The target is a cytoplasmic protein from Listeria weihenstephanensis, or possibly one domain of it.

Target sequence: MKMIDDYCIGNKLLLATSKRCGCFHCLQIFDPREITMWLDAEDTAICPFCSIDAVLPELDELPISVDFLTELHQEWFE

Starting antibody Fv, numbered sequentially along each chain: VH: EVQLVQSGPELKKPGASVKVSCKASGYTFTYYYINWVRQAPGQGLEWMGWISAYTGKPTYADDFKGRFVFSLDTSVSTAYLQISSLKAEDTAVYYCERTLLGNNWGQGTLVTVSS VL: DIQVTQSPSSLSASVGDRVTITCITSTDIDTSLNWYQQKPGKVPKLLISGSSRLRPGVPSRFSGSGSGTDFTLTISSLQPEDVATYYCLQSDGDSFTFGQGTKVEIK

This is the structural model for those sequences.
Amino acid sequence: MKMIDDYCIGNKLLLATSKRCGCFHCLQIFDPREITMWLDAEDTAICPFCSIDAVLPELDELPISVDFLTELHQEWFE
Amino acid sequence: EVQLVQSGPELKKPGASVKVSCKASGYTFTYYYINWVRQAPGQGLEWMGWISAYTGKPTYADDFKGRFVFSLDTSVSTAYLQISSLKAEDTAVYYCERTLLGNNWGQGTLVTVSS
Amino acid sequence: DIQVTQSPSSLSASVGDRVTITCITSTDIDTSLNWYQQKPGKVPKLLISGSSRLRPGVPSRFSGSGSGTDFTLTISSLQPEDVATYYCLQSDGDSFTFGQGTKVEIK
Repeated sequence: MKMIDDYCIGNKLLLATSKRCGCFHCLQIFDPREITMWLDAEDTAICPFCSIDAVLPELDELPISVDFLTELHQEWFE
Repeated sequence: EVQLVQSGPELKKPGASVKVSCKASGYTFTYYYINWVRQAPGQGLEWMGWISAYTGKPTYADDFKGRFVFSLDTSVSTAYLQISSLKAEDTAVYYCERTLLGNNWGQGTLVTVSS
Repeated sequence: DIQVTQSPSSLSASVGDRVTITCITSTDIDTSLNWYQQKPGKVPKLLISGSSRLRPGVPSRFSGSGSGTDFTLTISSLQPEDVATYYCLQSDGDSFTFGQGTKVEIK
């Protein structure tokens, strides 16, 4: 039903209300206020560490941890 | 390979209970939600709700708040749907589906409620 | 719960025809709408997520569009293997709703 790209594409509003986020490409966990670059057409966050649009807000359905991001990375990118 | 394997078909009488299982493999069960979806014969899909395999917290669609209970056994990577006080209108195929990481549906479980 | 009205409930078209299916939601859901295909006797298959994102392995004749409350699935050139029932799903927030479905048949 929900797909991971529902959370990492067009996510500016979700990230504005989250206190934590994580990149499932480079596995960094950080404060959404560190995001300085966005894809203008979709309001999509660009990771400030690896420059990939793979930033996920922390939500109940997205319990951000290194282990969780690692499994998403393996399934999505590998 | 990610798989969701559901328990076999059930034939029940009105007033009985049923418990459908959905066994997951090929991924870390506790990282994701499991959706439950109903389809009565010849009818459309109905979202029943979902359950976090991380917290065990269920959320039910309005029409499924009552006789329908989602549960888990994380030691065997299995989600359960229990339906109590079965009615003829509960006759349907029941599907489980993993959220986030693709199109991963169980094969469906036919529950038939007949006098 | 958000209401979803899908139309038409069924249609019959010739091979090669353009087919259009519509979903209208009771509230603005931005782009949180999926399209599923279910062939007879099969489990549902996700075709499109996020209103317009075509899933890997789905033929390019399928496309989706819309935001807010009005959404469309288009099959640009209907093929015999596209005989199925199609469903939209609104997935805004934590409570989801399927449309009633559209049965697509070949004339």

All structures and binding outcomes described here are computational predictions, and none has been measured.

Combining heavy-chain Tyr27 to Ala with light-chain Ser91 to Tyr is predicted to be strongly deleterious relative to the starting design, which remains the incumbent. Tyr27, in CDR-H1, only grazes target Glu71, and Ser91, in CDR-L3, only grazes target Lys2. The mutant cannot be placed reliably on the target, and such faint original contacts do not explain why. Removing one ring may loosen its loop, or adding the other may crowd the target's N-terminus.

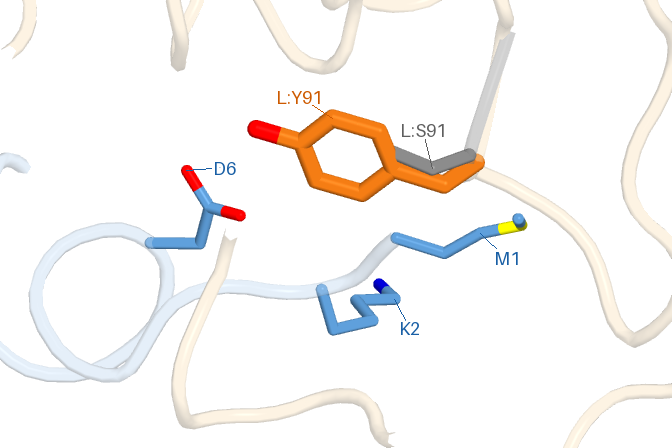
Light-chain Ser91 to Tyr is overlaid on the incumbent's pose near target Met1, Lys2 and Asp6, with the old side chain gray, the new one orange and the target blue. The close-ups each come from a single predicted structure, whose polar contacts are dashed; some don't hold up in repeat predictions, and the text doesn't count them.

The mutant with heavy-chain Tyr31 to Asn and Tyr32 to His ranks far lower. In the incumbent, these CDR-H1 rings cover a helical patch of the target: Tyr31 lies against Asp67, Phe68 and Glu71, while Tyr32 touches Phe68, Glu71 and Leu72 and hydrogen-bonds to Glu71. No dependable binding geometry emerges for the mutant. Smaller, more polar side chains plausibly cover the patch's hydrophobic center poorly.

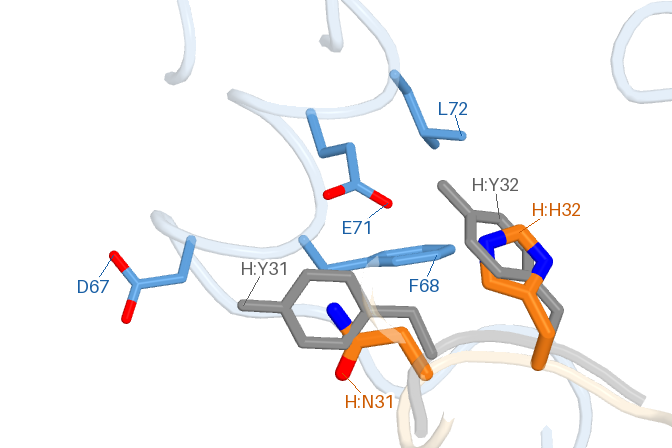
Heavy-chain Tyr31 to Asn and Tyr32 to His are superimposed on the incumbent's pose beside target Asp67, Phe68, Glu71 and Leu72.

Heavy-chain Tyr31 to Glu with Leu101 to Lys is expected to reduce affinity sharply, and the mutant's placement is uncertain. Glu31 would bring a negative charge to a site flanked by target Asp67 and Glu71. In CDR-H3, Lys101 replaces a leucine that rests against target Leu72, Glu75 and Trp76, putting a charge into partly hydrophobic surroundings. Either could be costly.

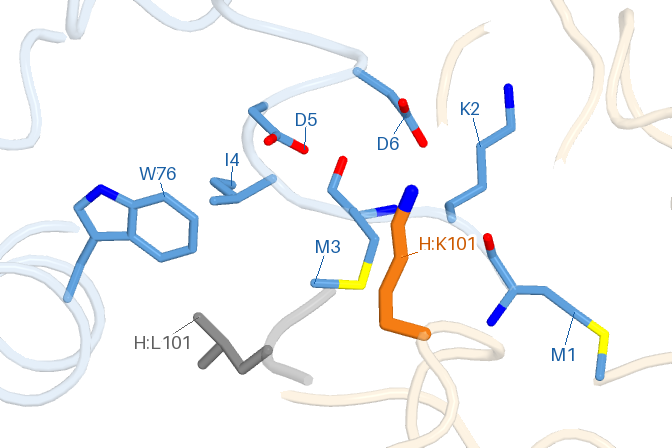
Heavy-chain Leu101 to Lys is overlaid on the incumbent's pose with target Met1 through Asp6 and Trp76.

Pairing heavy-chain Tyr31 to Leu with Thr99 to Ile is predicted to be deleterious. Leu31 still reaches target Phe68 and Glu71 but loses Asp67. Ile99, in CDR-H3, meets target Met1, whereas threonine had no stable partner. Light-chain Ser91 and Gly93 gain backbone hydrogen bonds to Met1, while light-chain Phe96 loses target Lys2. These new contacts apparently fail to offset the shorter reach of Leu31 or the rearranged target N-terminus.

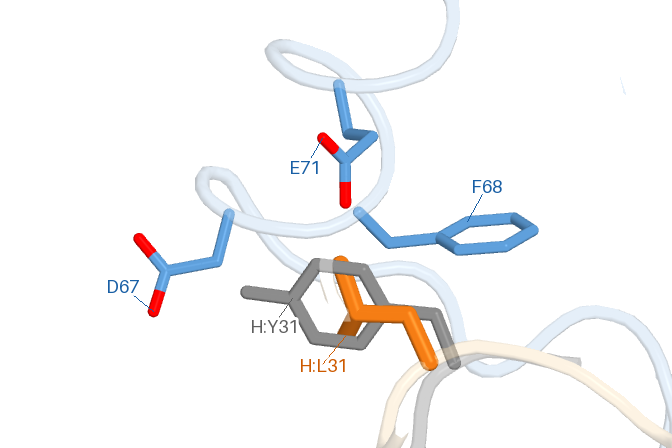
Heavy-chain Tyr31 to Leu is shown with target Asp67, Phe68 and Glu71.

With heavy-chain Leu100 to Gly and light-chain Ser91 to Ile, the mutant ranks much lower. Leu100, in CDR-H3, sits among target Ile4, Tyr7, Leu62 and Phe68 and forms a main-chain hydrogen bond with Ile4, whereas Ser91 hardly engages the target. The mutant has no trustworthy bound model. Glycine would empty the hydrophobic pocket and make the loop more flexible, a likely explanation, although Ile91 may contribute.

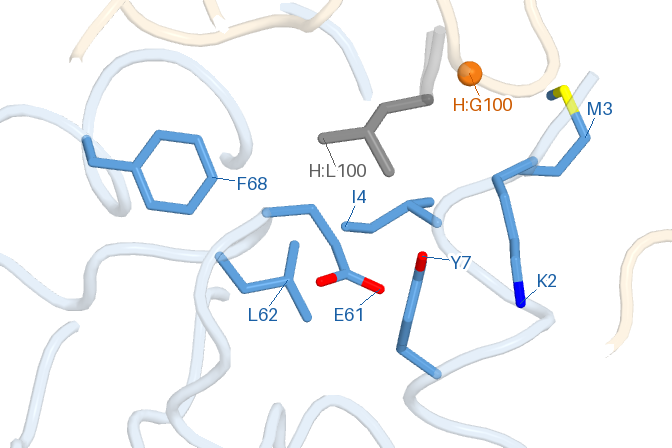
Heavy-chain Leu100 to Gly is superimposed on the incumbent's pose among target residues including Ile4, Tyr7, Leu62 and Phe68.

Heavy-chain Tyr54 to Val plus light-chain Arg55 to Gly is expected to reduce affinity substantially. In CDR-H2, a marginal contact between Tyr54 and target Pro63 gives way to one between Val54 and target Glu61. In CDR-L2, Gly55 loses the arginine's glancing contact with target Trp76. Heavy-chain Tyr33 and Thr99 both pick up target Lys2. The contacts do not account for so large a decline, though removing a positive charge may matter against this acidic target.

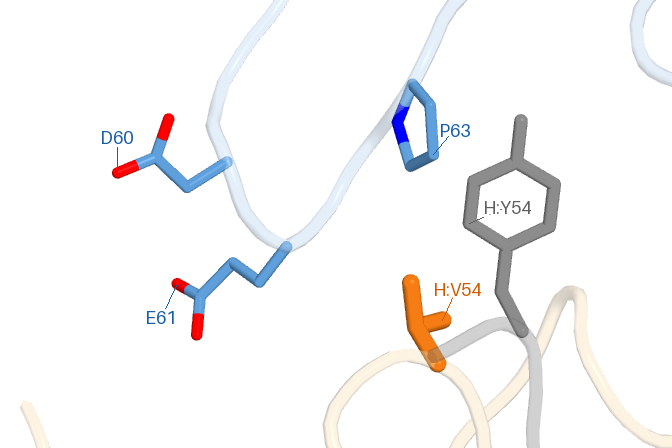
Heavy-chain Tyr54 to Val appears beside target Asp60, Glu61 and Pro63.

The single mutation heavy-chain Tyr31 to Phe is expected to enhance affinity, and this mutant becomes the incumbent. Phenylalanine touches the same target residues as tyrosine: Asp67, Phe68 and Glu71. The tyrosine hydroxyl made no hydrogen bond to the target, so removing it may spare the cost of partly burying a polar group while preserving the ring's fit.

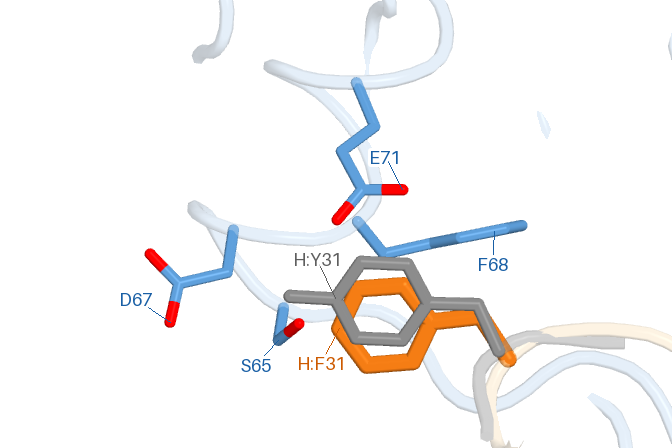
Heavy-chain Tyr31 to Phe is shown against target Ser65, Asp67, Phe68 and Glu71.

Heavy-chain Tyr27 to Phe together with Phe31 to Arg is predicted to be highly deleterious. The change at position 27 is conservative and affects only a slight contact with target Glu71. Arg31 might in principle pair with target Asp67 or Glu71, but no convincing complex is obtained. This suggests that complementary charge is a poor substitute for a ring against target Phe68, although the mutations are not tested separately.

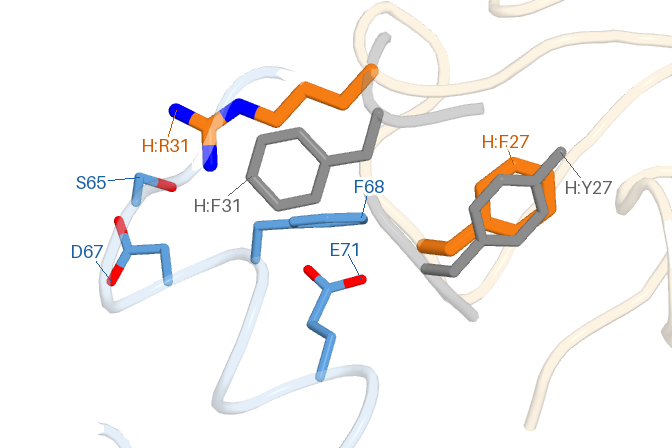
Heavy-chain Phe31 to Arg and Tyr27 to Phe are overlaid on the incumbent's pose near target Ser65, Asp67, Phe68 and Glu71.

The mutant carrying heavy-chain Tyr33 to Phe and Leu101 to Ser ranks higher, and both mutations are carried forward. In CDR-H1, Tyr33 touched target Met1 and Glu61, whereas Phe33 lies against Asp60 and Glu61. Ser101 gives up the leucine's packing with target Ile4, Leu72, Glu75 and Trp76, and only brushes Lys2, Met3, Glu75 and Trp76.

The pose also shifts. Target Met1 leaves heavy-chain Trp50, Thr99 and Leu100 and meets heavy-chain Asn35, Trp50 now contacts target Lys2, and heavy-chain Tyr32 regains a hydrogen bond to target Glu71. The small serine may let the target settle differently, but neither mutation can be credited alone.

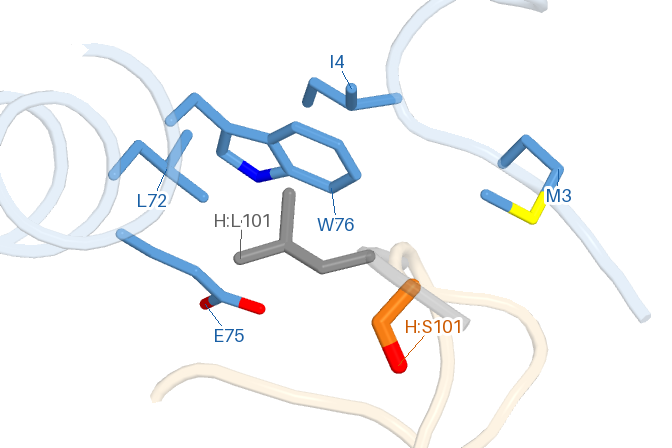
Heavy-chain Leu101 to Ser is shown with target Met3, Ile4, Leu72, Glu75 and Trp76.

Light-chain Gly93 to Asp is predicted to be roughly neutral and is not retained. Both residues make only fleeting contact with target Lys2, and the aspartate forms no salt bridge to it. This CDR-L3 position seems too peripheral for the added charge to matter.

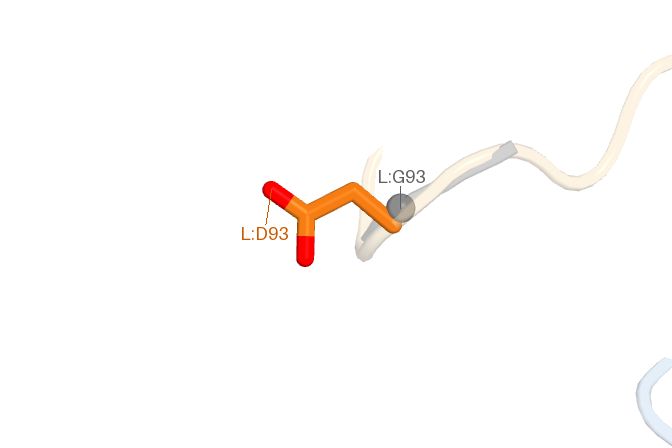
Light-chain Gly93 to Asp is shown, with no target residue near enough to be drawn.

Heavy-chain Phe31 to Tyr combined with Leu100 to Phe ranks far below the incumbent. Tyr31 keeps the same partners. Phe100 preserves the main-chain hydrogen bonds to target Lys2 and Ile4 and the packing with Ile4, Tyr7 and Leu62, but loses Phe68. Heavy-chain Phe33 also loses target Asp60, while light-chain Gly93 gains a hydrogen bond to Lys2. A rigid ring may fit the pocket less well than leucine, adding to the likely cost of restoring the hydroxyl at position 31.

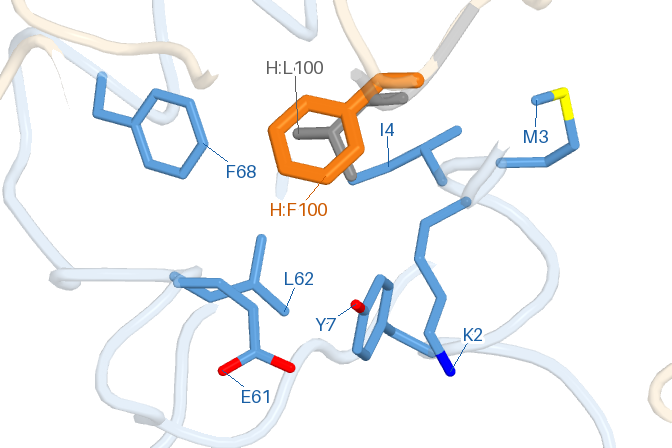
Heavy-chain Leu100 to Phe appears among target residues including Lys2, Ile4, Tyr7, Leu62 and Phe68.

Introducing heavy-chain Tyr27 to Asn and Thr99 to Glu is expected to reduce affinity greatly. Thr99 merely skims target Lys2, whereas Glu99 lies against Met1 and Lys2 and hydrogen-bonds to their backbone. Asn27 loses the faint contact with target Glu71. Heavy-chain Thr28 loses its hydrogen bonds to Glu71 and heavy-chain Phe31 loses target Asp67, although heavy-chain Thr30 and Tyr32 gain packing with Glu71, and Tyr54 with target Phe68. Disturbing CDR-H1, or burying a carboxylate, may outweigh the new bonds.

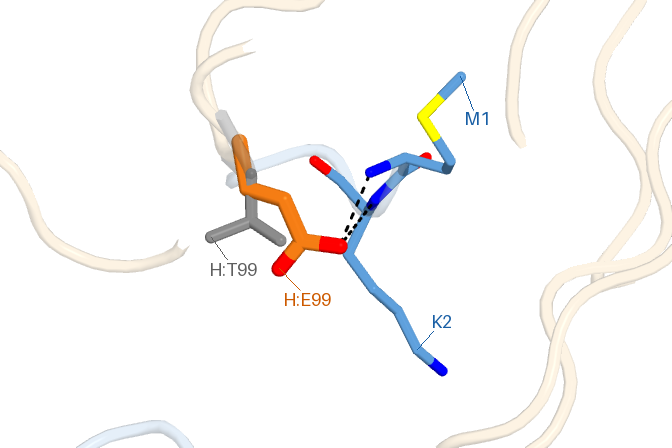
Heavy-chain Thr99 to Glu is shown next to target Met1 and Lys2.

Heavy-chain Phe31 to Tyr with Leu100 to Gln is predicted to be markedly deleterious. The contacts of position 31 are unchanged. Gln100 retains the main-chain bonds and adds a hydrogen bond to the backbone of target Glu61, but keeps side-chain packing only with Ile4 and Leu62, losing Tyr7 and Phe68. Light-chain Arg53 picks up target Ile9. A polar amide probably compensates poorly for the lost hydrophobic contact, and Tyr31 presumably shares the blame.

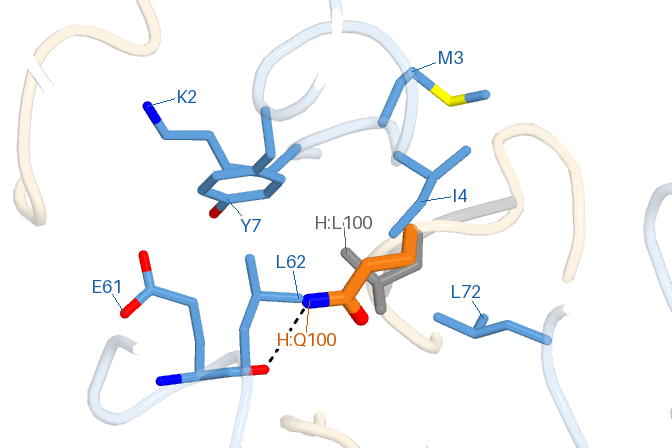
Heavy-chain Leu100 to Gln is shown among target residues including Ile4, Tyr7, Glu61 and Leu62.

The combination of heavy-chain Arg98 to Tyr and light-chain Leu89 to Met ranks much lower. Arg98, in CDR-H3, forms a salt bridge with target Glu75, whereas Tyr98 finds no lasting partner. In CDR-L3, Met89 touches target Met1 just as leucine did. Heavy-chain Glu97 loses its hydrogen bond to the Met1 backbone and heavy-chain Phe33 loses target Asp60, while some packing appears elsewhere, including light-chain Tyr36 against Met1. The missing salt bridge is the most evident candidate for the decline.

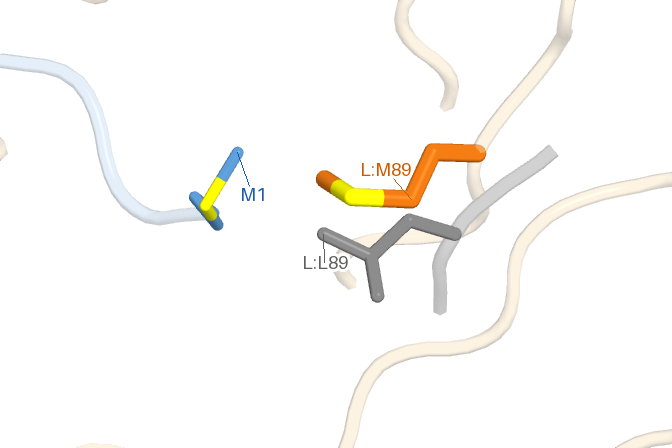
Light-chain Leu89 to Met is shown beside target Met1.

Heavy-chain Tyr32 to Phe together with Tyr54 to Lys is predicted to be beneficial, and the mutant replaces the incumbent. Phe32 stays against target Leu72 but cannot hydrogen-bond to Glu71, so that bond appears dispensable here. Tyr54 had no persistent contact, and Lys54 only approaches target Pro63. Heavy-chain Leu100 and Ser101 now both rest against target Trp76, and Leu100 leaves Phe68. The gain could reflect this repacking or long-range attraction between lysine and the acidic target.

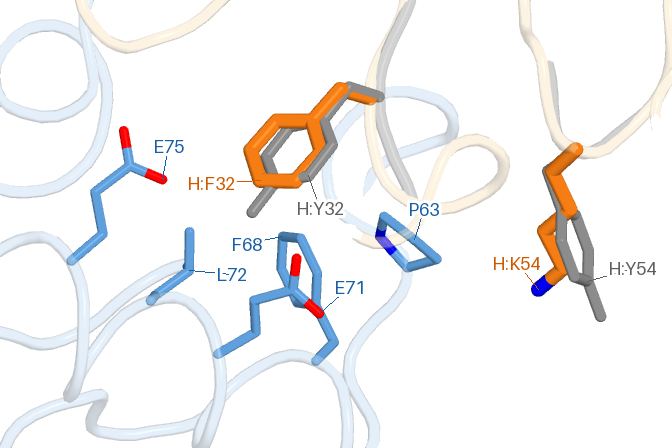
Heavy-chain Tyr32 to Phe and Tyr54 to Lys are shown with target Pro63, Phe68, Glu71, Leu72 and Glu75.

Heavy-chain Leu100 to Val plus light-chain Leu89 to Arg is expected to reduce affinity severely. The shorter Val100 keeps target Ile4 and touches Met1, but loses Tyr7, Leu62, Trp76 and the main-chain bond to Lys2. Arg89 gives up Met1 and scarcely reaches target Met3. Met1 also leaves heavy-chain Asn35 and Trp47 for Phe33, which loses target Asp60, while heavy-chain Phe32 gains target Phe68. An underfilled pocket and a charge in the site that held Met1 are both plausible causes.

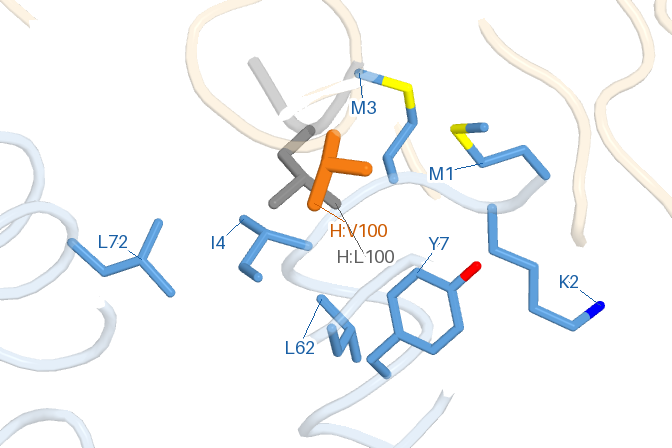
Heavy-chain Leu100 to Val appears among target residues including Met1, Lys2, Ile4, Tyr7 and Leu62.

The mutant with heavy-chain Phe31 to Tyr and Thr99 to Ile ranks far lower and is not kept. Tyr31 again has the same partners. Ile99 trades a slight contact with target Lys2 for packing against Met1, but Met1 loses heavy-chain Trp47 and its hydrogen bond with light-chain Asn34. Heavy-chain Trp50 loses target Glu61, while Phe32 gains target Phe68. Isoleucine may draw the target's N-terminus out of place, compounding the effect of Tyr31.

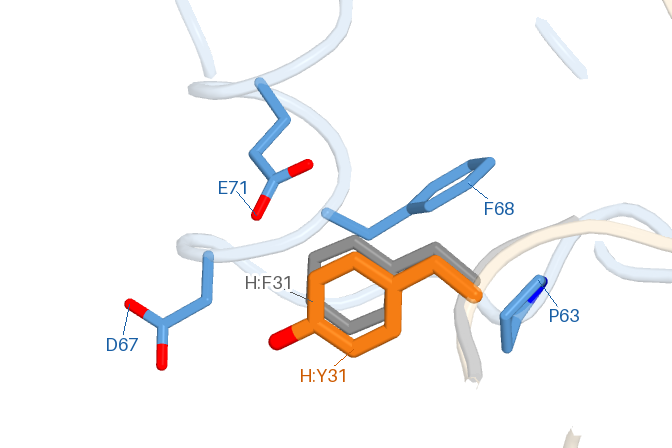
Heavy-chain Phe31 to Tyr is shown with target Pro63, Asp67, Phe68 and Glu71.

The best design overall carries heavy-chain Tyr31 to Phe, Tyr32 to Phe, Tyr33 to Phe, Tyr54 to Lys and Leu101 to Ser, with an unchanged light chain. It ranks far higher than the starting design, and its interface is predicted with confidence.

Final sequence: VH: EVQLVQSGPELKKPGASVKVSCKASGYTFTFFFINWVRQAPGQGLEWMGWISAKTGKPTYADDFKGRFVFSLDTSVSTAYLQISSLKAEDTAVYYCERTLSGNNWGQGTLVTVSS VL: DIQVTQSPSSLSASVGDRVTITCITSTDIDTSLNWYQQKPGKVPKLLISGSSRLRPGVPSRFSGSGSGTDFTLTISSLQPEDVATYYCLQSDGDSFTFGQGTKVEIK

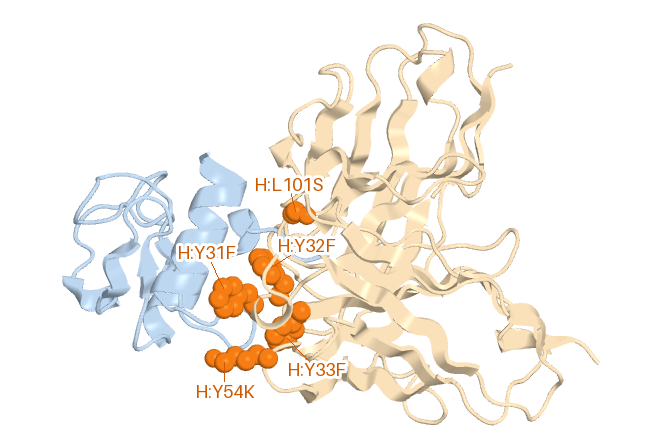
The whole final complex is shown with the target pale blue, the antibody pale orange and the side chains that differ from the start as orange spheres.

Against this target, the predictions favor hydrophobic packing supported by a few polar anchors. Heavy-chain position 31 prefers phenylalanine against target Asp67, Phe68 and Glu71, the only gain traced to a single mutation. Phenylalanine also suits heavy-chain positions 32, against target Leu72, and 33, against target Asp60 and Glu61. Heavy-chain position 100 does best with leucine, which fits among target Ile4, Tyr7, Leu62 and Trp76 while its backbone pairs with Lys2 and Ile4. A small serine beside it at 101 and a lysine at 54 are compatible with the best pose.

Target Met1 lies between the variable domains, surrounded by heavy-chain Asn35, Val37, Trp47 and Trp105 and light-chain Leu89, Phe96 and Phe98, with its backbone held by heavy-chain Glu97 and light-chain Asn34. The target's acidic residues are met by heavy-chain Thr28 at Glu71, heavy-chain Arg98 at Glu75, light-chain Ser49 at Asp5, and light-chain Arg53 at Asp5 and Asp6.

With the caveat that they come from paired mutations, the predictions disfavor nonaromatic residues at heavy-chain 31, replacing heavy-chain Tyr27, Arg98 or Leu100, enlarging heavy-chain Thr99 or light-chain Ser91, and placing a charge at light-chain 89. They favor preserving the pockets and salt bridges over adding hydrogen bonds that disturb them.